# Fitting a minibinder to a zinc metallopeptidase

A protein surface that mixes oily side chains with charged ones poses an awkward problem. A binder gains by shielding the oily parts from water, but it pays for any polar group it buries without a partner. This site, on a neutral zinc metallopeptidase from Alphaproteobacteria, has just that mixture, with tryptophans and leucines among acids and arginines.

The target sequence, which may be one domain of the protein: MARKIANAPSTAEMEAMARTALDRLPGRFTAQMGEIVLLVEEWPDKALLEGFGIENPLGLTGVYEGLPLTERSIEHSGTMPDRIRLFRRPILDEWAERGNETLEHLVAHVVIHEVGHHFGLSDEDMHALEDMAG

The starting minibinder, 67 residues long: QNYTPDEIQIKIDSILEAFEDYDLEKKLSEEDRKIFEEIEEKFENNPEELTQEDYKRLYRVFEKATQ

Predicted structure:
Amino acid sequence: MARKIANAPSTAEMEAMARTALDRLPGRFTAQMGEIVLLVEEWPDKALLEGFGIENPLGLTGVYEGLPLTERSIEHSGTMPDRIRLFRRPILDEWAERGNETLEHLVAHVVIHEVGHHFGLSDEDMHALEDMAG
Amino acid sequence: QNYTPDEIQIKIDSILEAFEDYDLEKKLSEEDRKIFEEIEEKFENNPEELTQEDYKRLYRVFEKATQ
Repeated sequence: MARKIANAPSTAEMEAMARTALDRLPGRFTAQMGEIVLLVEEWPDKALLEGFGIENPLGLTGVYEGLPLTERSIEHSGTMPDRIRLFRRPILDEWAERGNETLEHLVAHVVIHEVGHHFGLSDEDMHALEDMAG
Repeated sequence: QNYTPDEIQIKIDSILEAFEDYDLEKKLSEEDRKIFEEIEEKFENNPEELTQEDYKRLYRVFEKATQ
């Protein structure tokens, strides 16, 4: 059931959902990730949209920012943490479009998708992770 | 696709916020500005009266402004 606009999930609520999804990832991923900064923002910035070649900002629900694992060195332990940025308004729009999924499940799938692409997971592996998240 | 009233409000609220955040009003023709202002006023005063047609009209204006 769609929520009333006065009860639309806040950025803090969405951040909590995303943190839960990260905490449920299998240990082999969490051991490699190190510290992750979660950010929930209303909309992606213009520079990010340009970088992806996206005209309609509703088309970008999240992004993972960090060095690929293949480029990390053992000596980089003091560098900036990786970031997962979620874009609340695009996510809410997709949630309303689907109409039959909880926001928690949608947020988990966005997080898994971004992490999976960062680790270079196949579509099959990402689908398996998404099925485990529900 | 038919959206519930709450879904329509979420979608319209998001588009109205995008117009402000991306400074899109400057891209509107006079005709599109009238559509935008009509729907913005309805959202502020009587959001429960927003319709699927209101959303479709606003979405077209938004889509043009982002191109």

The structures here are computed rather than measured, as is every verdict on whether a mutation helps, harms or preserves binding. Each candidate carries a mutation in the binder and is compared with the reference, meaning the best design so far.

## 1. A18V

Does A18V match, exceed or fall short of the starting design's binding? It is predicted to fall far short. A18, in the binder's first helix, rests against the target's W43. With valine, the binder has no reliable placement, perhaps because a branched side chain needs more room than the tryptophan leaves.

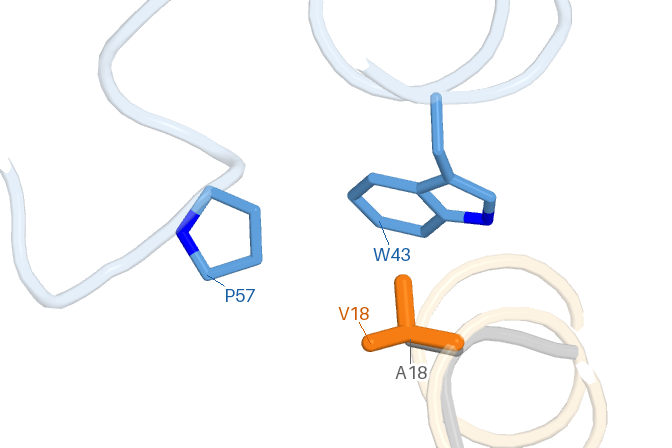
A18V is overlaid on the earlier design's pose near target W43 and P57, with the old side chain gray, the new one orange and target residues blue. Each close-up shows one of several predicted models, with close polar atoms joined by dashes; the text goes by what most predictions agree on, which may be fewer bonds.

## 2. Y22I

Should Y22I count as a downgrade? Yes, a large predicted downgrade. Y22, in the binder's first helix, lies against target W43, K46, L49 and P57 and hydrogen-bonds to the backbone of P44. Isoleucine is hydrophobic but has neither the broad ring nor the hydroxyl, which may be why this candidate finds no convincing fit.

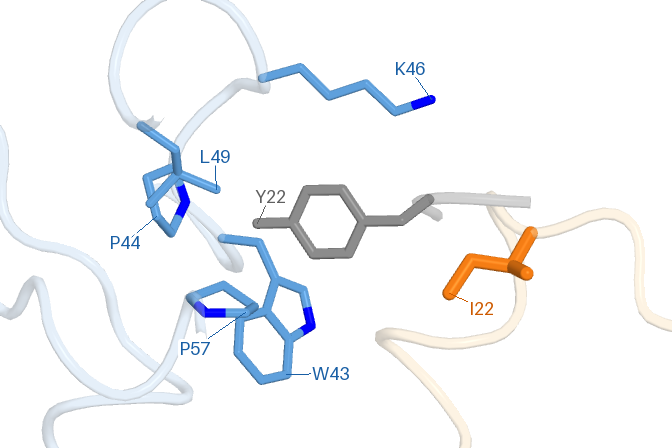
Y22I is overlaid on the earlier pose among target W43, P44, K46, L49 and P57.

## 3. Y3L

How does Y3L change engagement with the target? It weakens the modelled engagement. Y3, in the binder's opening loop, touches target E97 and hydrogen-bonds to it. The candidate's placement is uncertain, but leucine's side chain cannot donate a hydrogen bond, a likely cost beside a carboxylate.

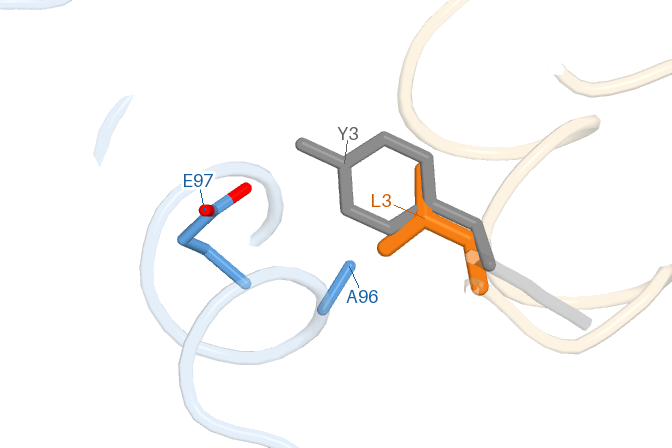
Y3L is shown beside target A96 and E97.

## 4. Q1M

Is Q1M worse at binding than the reference? No, the predictions are comparable. The binder's first residue only grazes target E97, whether it is glutamine or methionine. Binder D6 loses contact with target A2 and R3 at no apparent cost, and the starting design remains the reference.

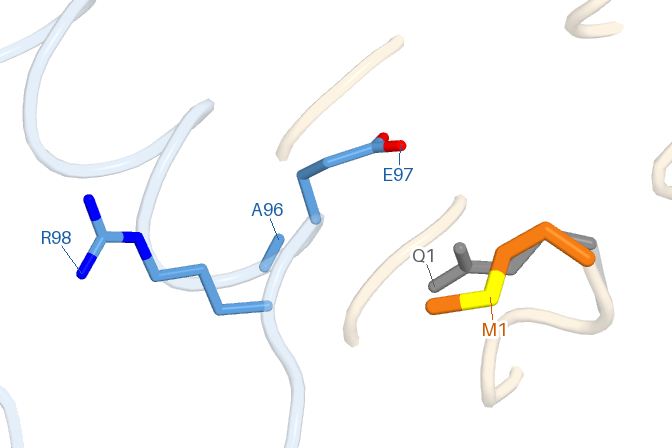
Q1M is shown near target A96, E97 and R98.

## 5. I10V

Does I10V keep, improve on or fall below the reference's binding? It falls below in the prediction. I10, in the binder's first helix, makes a hydrophobic contact with target L92. Valine is one carbon smaller and may fill that space less well, though there is no dependable bound structure to confirm it.

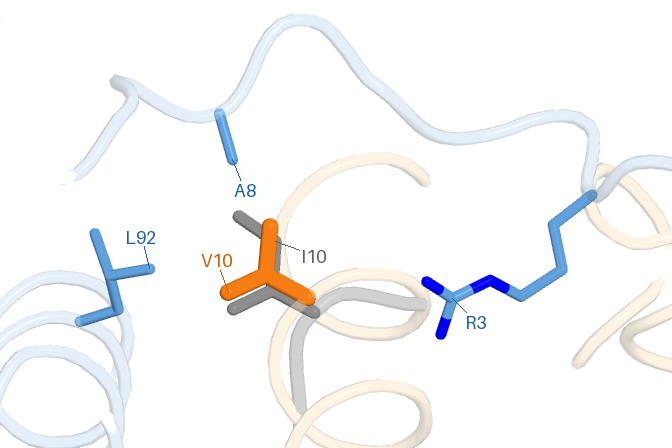
I10V is shown with target R3, A8 and L92.

## 6. F62V

Is F62V a step down? Yes, a steep one by computation. F62, in the binder's third helix, covers target P57 and L58. The valine candidate cannot be placed with confidence, and a reasonable inference is that so short a side chain cannot reach the surface the ring covers.

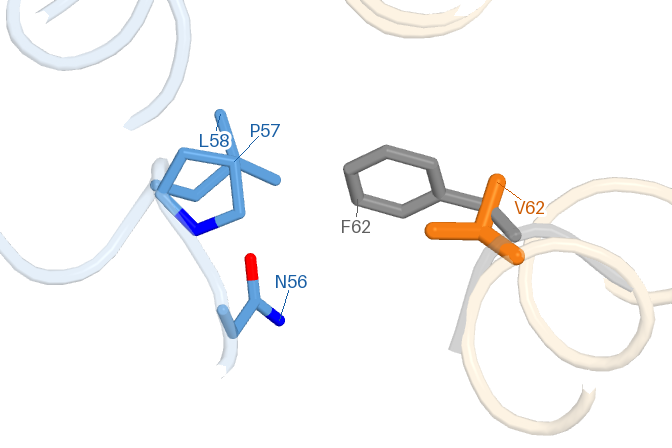
F62V is overlaid on the earlier pose beside target N56, P57 and L58.

## 7. Y59F

What does Y59F do to engagement? It is expected to weaken it. Y59, also in the binder's third helix, hydrogen-bonds to target N56. Phenylalanine keeps the ring and removes only the hydroxyl, which suggests that this polar group matters, although the candidate's own contacts are unresolved.

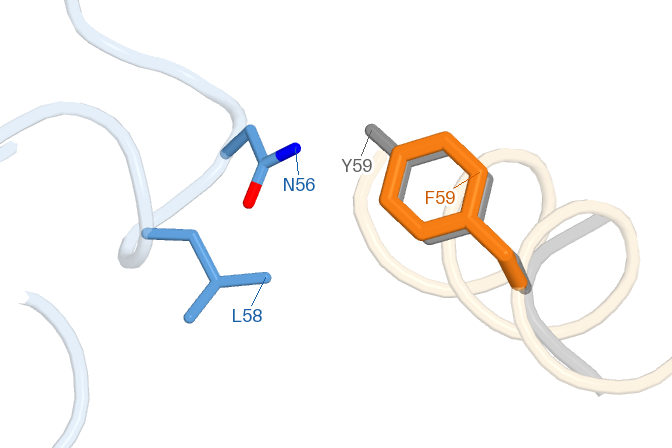
Y59F is shown next to target N56 and L58.

## 8. K11T

Does K11T bind less well than the reference? Yes, its predicted binding is far worse. From the first helix, binder K11 forms salt bridges with target D93 and E97 and leans on A96 and E97. Threonine is short and neutral, so it probably cannot serve this acidic patch, and no clear binding arrangement emerges.

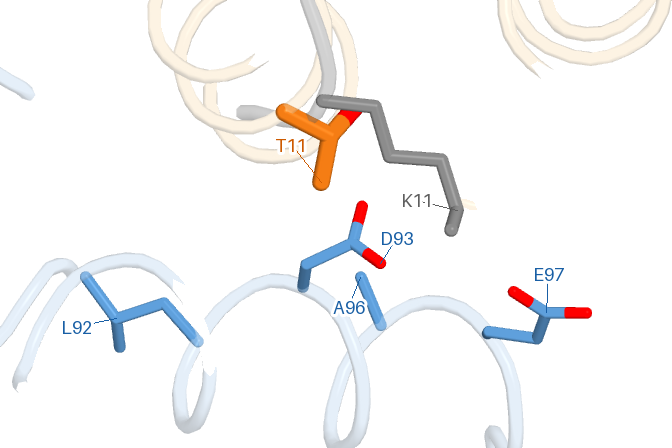
K11T is shown with target L92, D93, A96 and E97.

## 9. T4M

Does T4M preserve, raise or lower binding? It lowers computed binding sharply. T4, in the binder's opening loop, makes no lasting contact with the target, yet the methionine candidate has no trustworthy placement. The contacts do not explain this result. The reference is still the starting design.

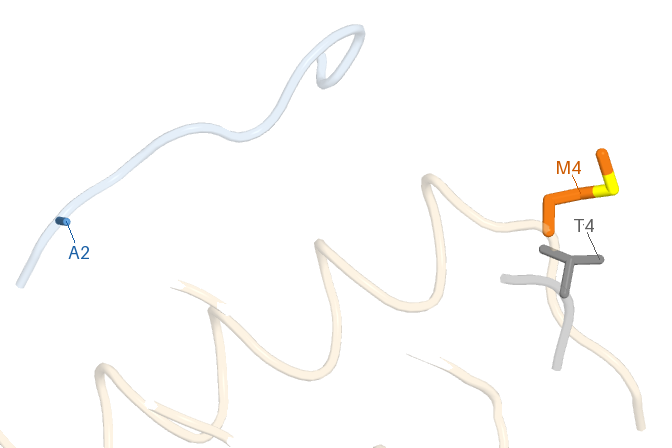
T4M is shown near target A2.

## 10. F62Y

Should F62Y be considered a downgrade? No, it is a large predicted upgrade and becomes the reference. Where phenylalanine meets target P57 and L58, tyrosine sits against N56 and L58 and hydrogen-bonds to N56. The likely advantage is a ring that still covers the leucine while its hydroxyl pairs with a neighbouring amide.

Other contacts shift too. Binder F43 picks up target R3, binder D6 leaves target A2 and R3, and binder S14 leaves target W43.

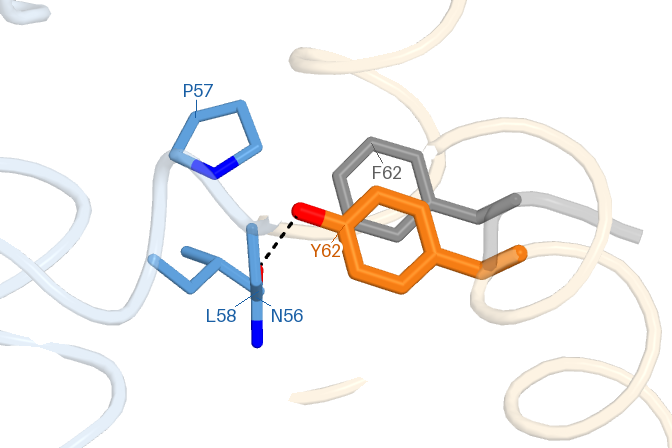
F62Y is shown beside target N56, P57 and L58.

## 11. I10Q

How does I10Q affect the binder's hold on the target? It greatly weakens the modelled hold. In the new reference, binder I10 nestles among target I5, L92, W95 and A96. Glutamine would bring a polar amide into these nonpolar surroundings, plausibly giving up water for little return, and the candidate has no well-defined fit.

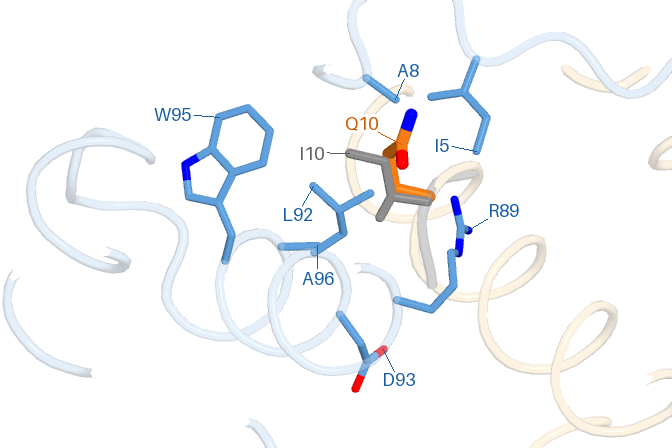
I10Q is overlaid on the earlier pose among target residues including I5, L92, W95 and A96.

## 12. E17D

Is E17D a poorer binder than the reference? No, it is predicted to be better. E17, in the binder's first helix, touches target W43 and sits near the like charge of target E42. Aspartate is still close to E42, but it hydrogen-bonds to target W43 and lies against target R89, forming a salt bridge. Binder Y59 also regains its hydrogen bond to target N56.

The shorter side chain appears to put the same charge in a more useful place. The reference now carries both F62Y and E17D.

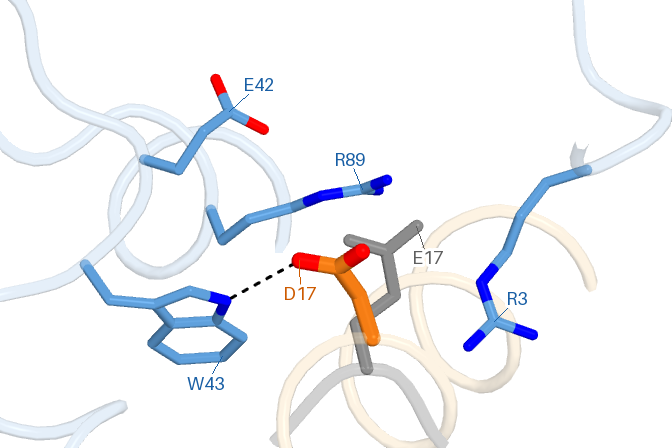
E17D is shown with target R3, E42, W43 and R89.

## 13. L16F

Does L16F equal, surpass or trail the reference? It roughly equals it in predicted binding. L16, in the binder's first helix, contacts target R3, whereas phenylalanine finds no consistent partner. Binder F43 also loses touch with target I5. These contacts seem dispensable here, but the mutation is not kept.

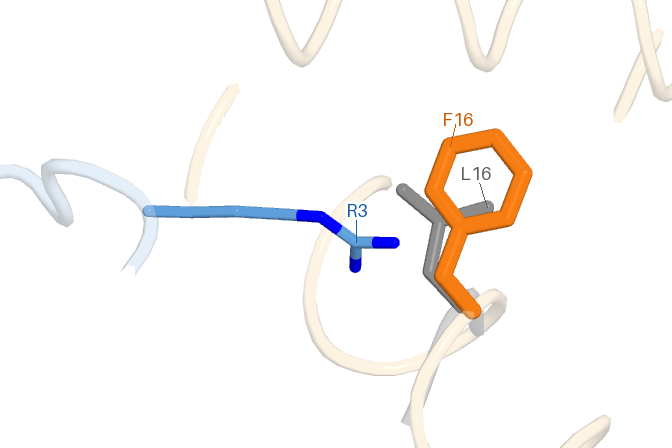
L16F is shown beside target R3.

## 14. E44F

Is E44F a step backward? No, it is computed to be essentially a sideways move. Neither side chain at this second-helix position keeps contact with the target, so the ring presumably has nothing to cover. Binder D13 stops touching target I5, and the reference stays as it is.

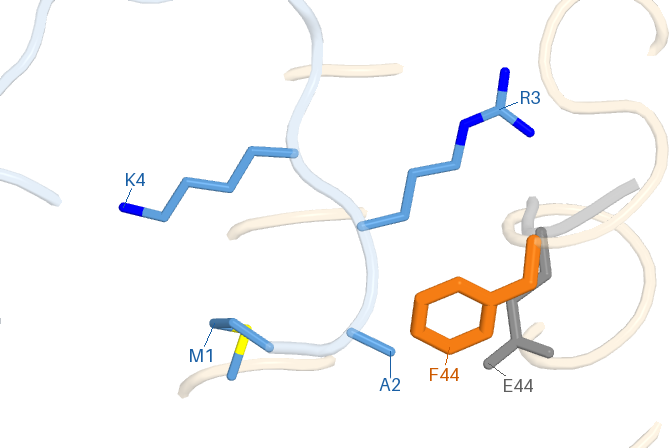
E44F is shown with target M1, A2, R3 and K4.

## 15. N45Y

How does N45Y alter engagement? It leaves predicted engagement about the same. This position is also in the binder's second helix, and neither asparagine nor tyrosine settles against the target. Extra aromatic surface seems to offer little without a partner, and the mutation is not carried forward.

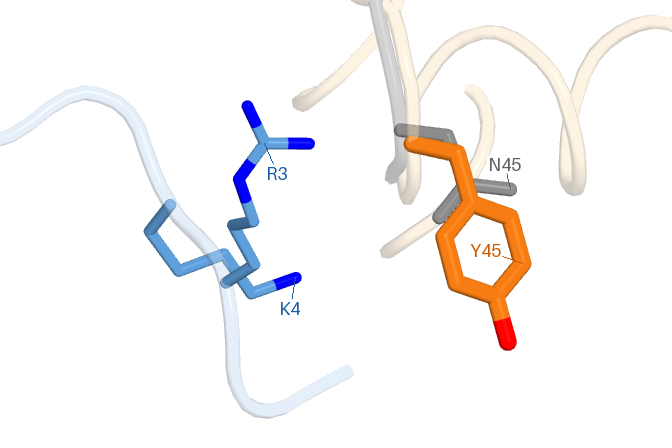
N45Y is shown near target R3 and K4.

## 16. F43V

Is F43V worse at binding than the reference? Yes, it is predicted to be worse. From the second helix, binder F43 reaches target R3 and I5, while valine only brushes target A2. Binder D13 also loses its salt bridge to target R89, so the cost may combine lost packing with a disturbed charge pair.

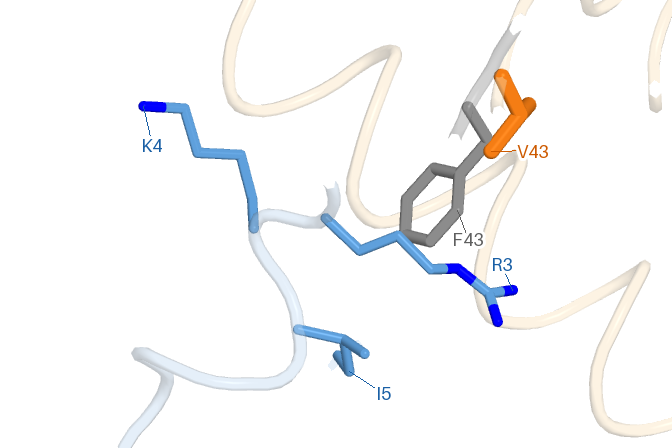
F43V is shown with target R3, K4 and I5.

## 17. Y22D

Does Y22D retain, exceed or fall short of the reference's binding? It is expected to fall well short, a large loss. Binder Y22 still spans target W43, K46, L49 and P57 and bonds to the P44 backbone. Aspartate yields no credible bound arrangement. As with isoleucine, losing the ring and hydroxyl is the probable cause, and a charge suits this largely nonpolar patch poorly.

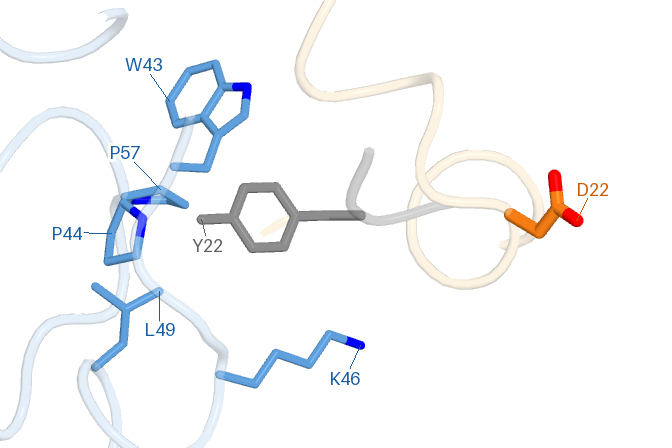
Y22D is overlaid on the earlier pose among target W43, P44, K46, L49 and P57.

## 18. I10F

Does I10F amount to a downgrade? Yes, a predicted downgrade. Binder I10 contacts target L92, W95 and A96. Phenylalanine keeps L92 but trades the others for target I5 and A8. Binder S14 gains a hydrogen bond to target R89, while binder D17 loses its packing and salt bridge there, and binder Y3 loses its hydrogen bond to target E97. The bulkier ring seems to unsettle the surrounding interface, so isoleucine stays.

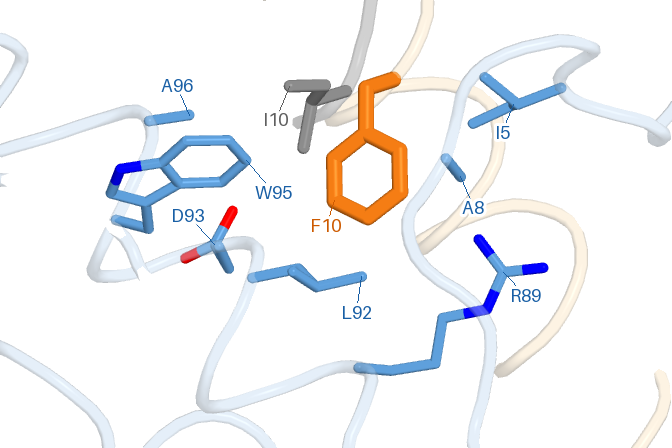
I10F is shown among target residues including I5, A8, R89, L92, W95 and A96.

## What this target wants

The best design overall carries E17D and F62Y. Its predicted binding is far better than that of the starting design, and its interface is modelled with confidence.

Its sequence: QNYTPDEIQIKIDSILDAFEDYDLEKKLSEEDRKIFEEIEEKFENNPEELTQEDYKRLYRVYEKATQ

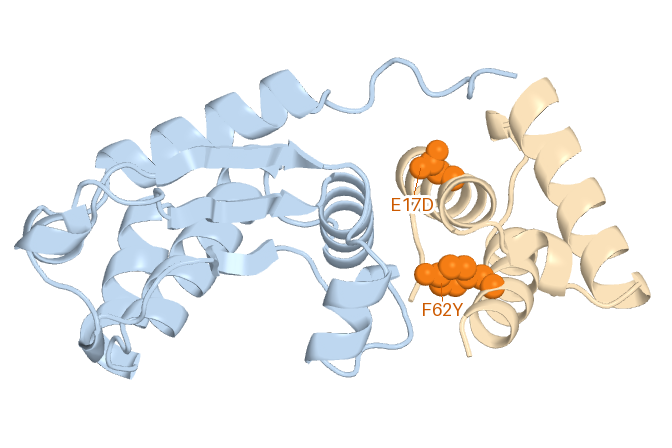
The whole final complex shows the target in pale blue and the binder in pale orange, with the E17D and F62Y side chains as orange spheres.

In the binder's first helix, the predictions favor closely fitted side chains. Alanine does much better than valine at position 18, against target W43. Isoleucine at position 10, facing target L92, W95 and A96, beats the smaller, larger and polar replacements tried. Charge needs the appropriate reach, with lysine at 11 for target D93 and E97, and aspartate at 17 for target R89 and W43.

They also favor tyrosine where a hydroxyl can find a partner: binder Y3 at target E97, binder Y22 at the target's P44 backbone and the patch around it, and binder Y59 and Y62 at target N56. Phenylalanine at binder position 43 supplies the reach to target R3 and I5.

The changes to avoid, by these predictions, are swapping those rings for smaller side chains, removing the hydroxyl of binder Y59 and giving up the long, charged binder K11. Methionine in place of binder T4 also fares badly, for unclear reasons. Adding hydrophobic bulk at binder positions 1, 16, 44 or 45 brings no predicted gain, whereas modest changes that give an existing contact a polar partner do.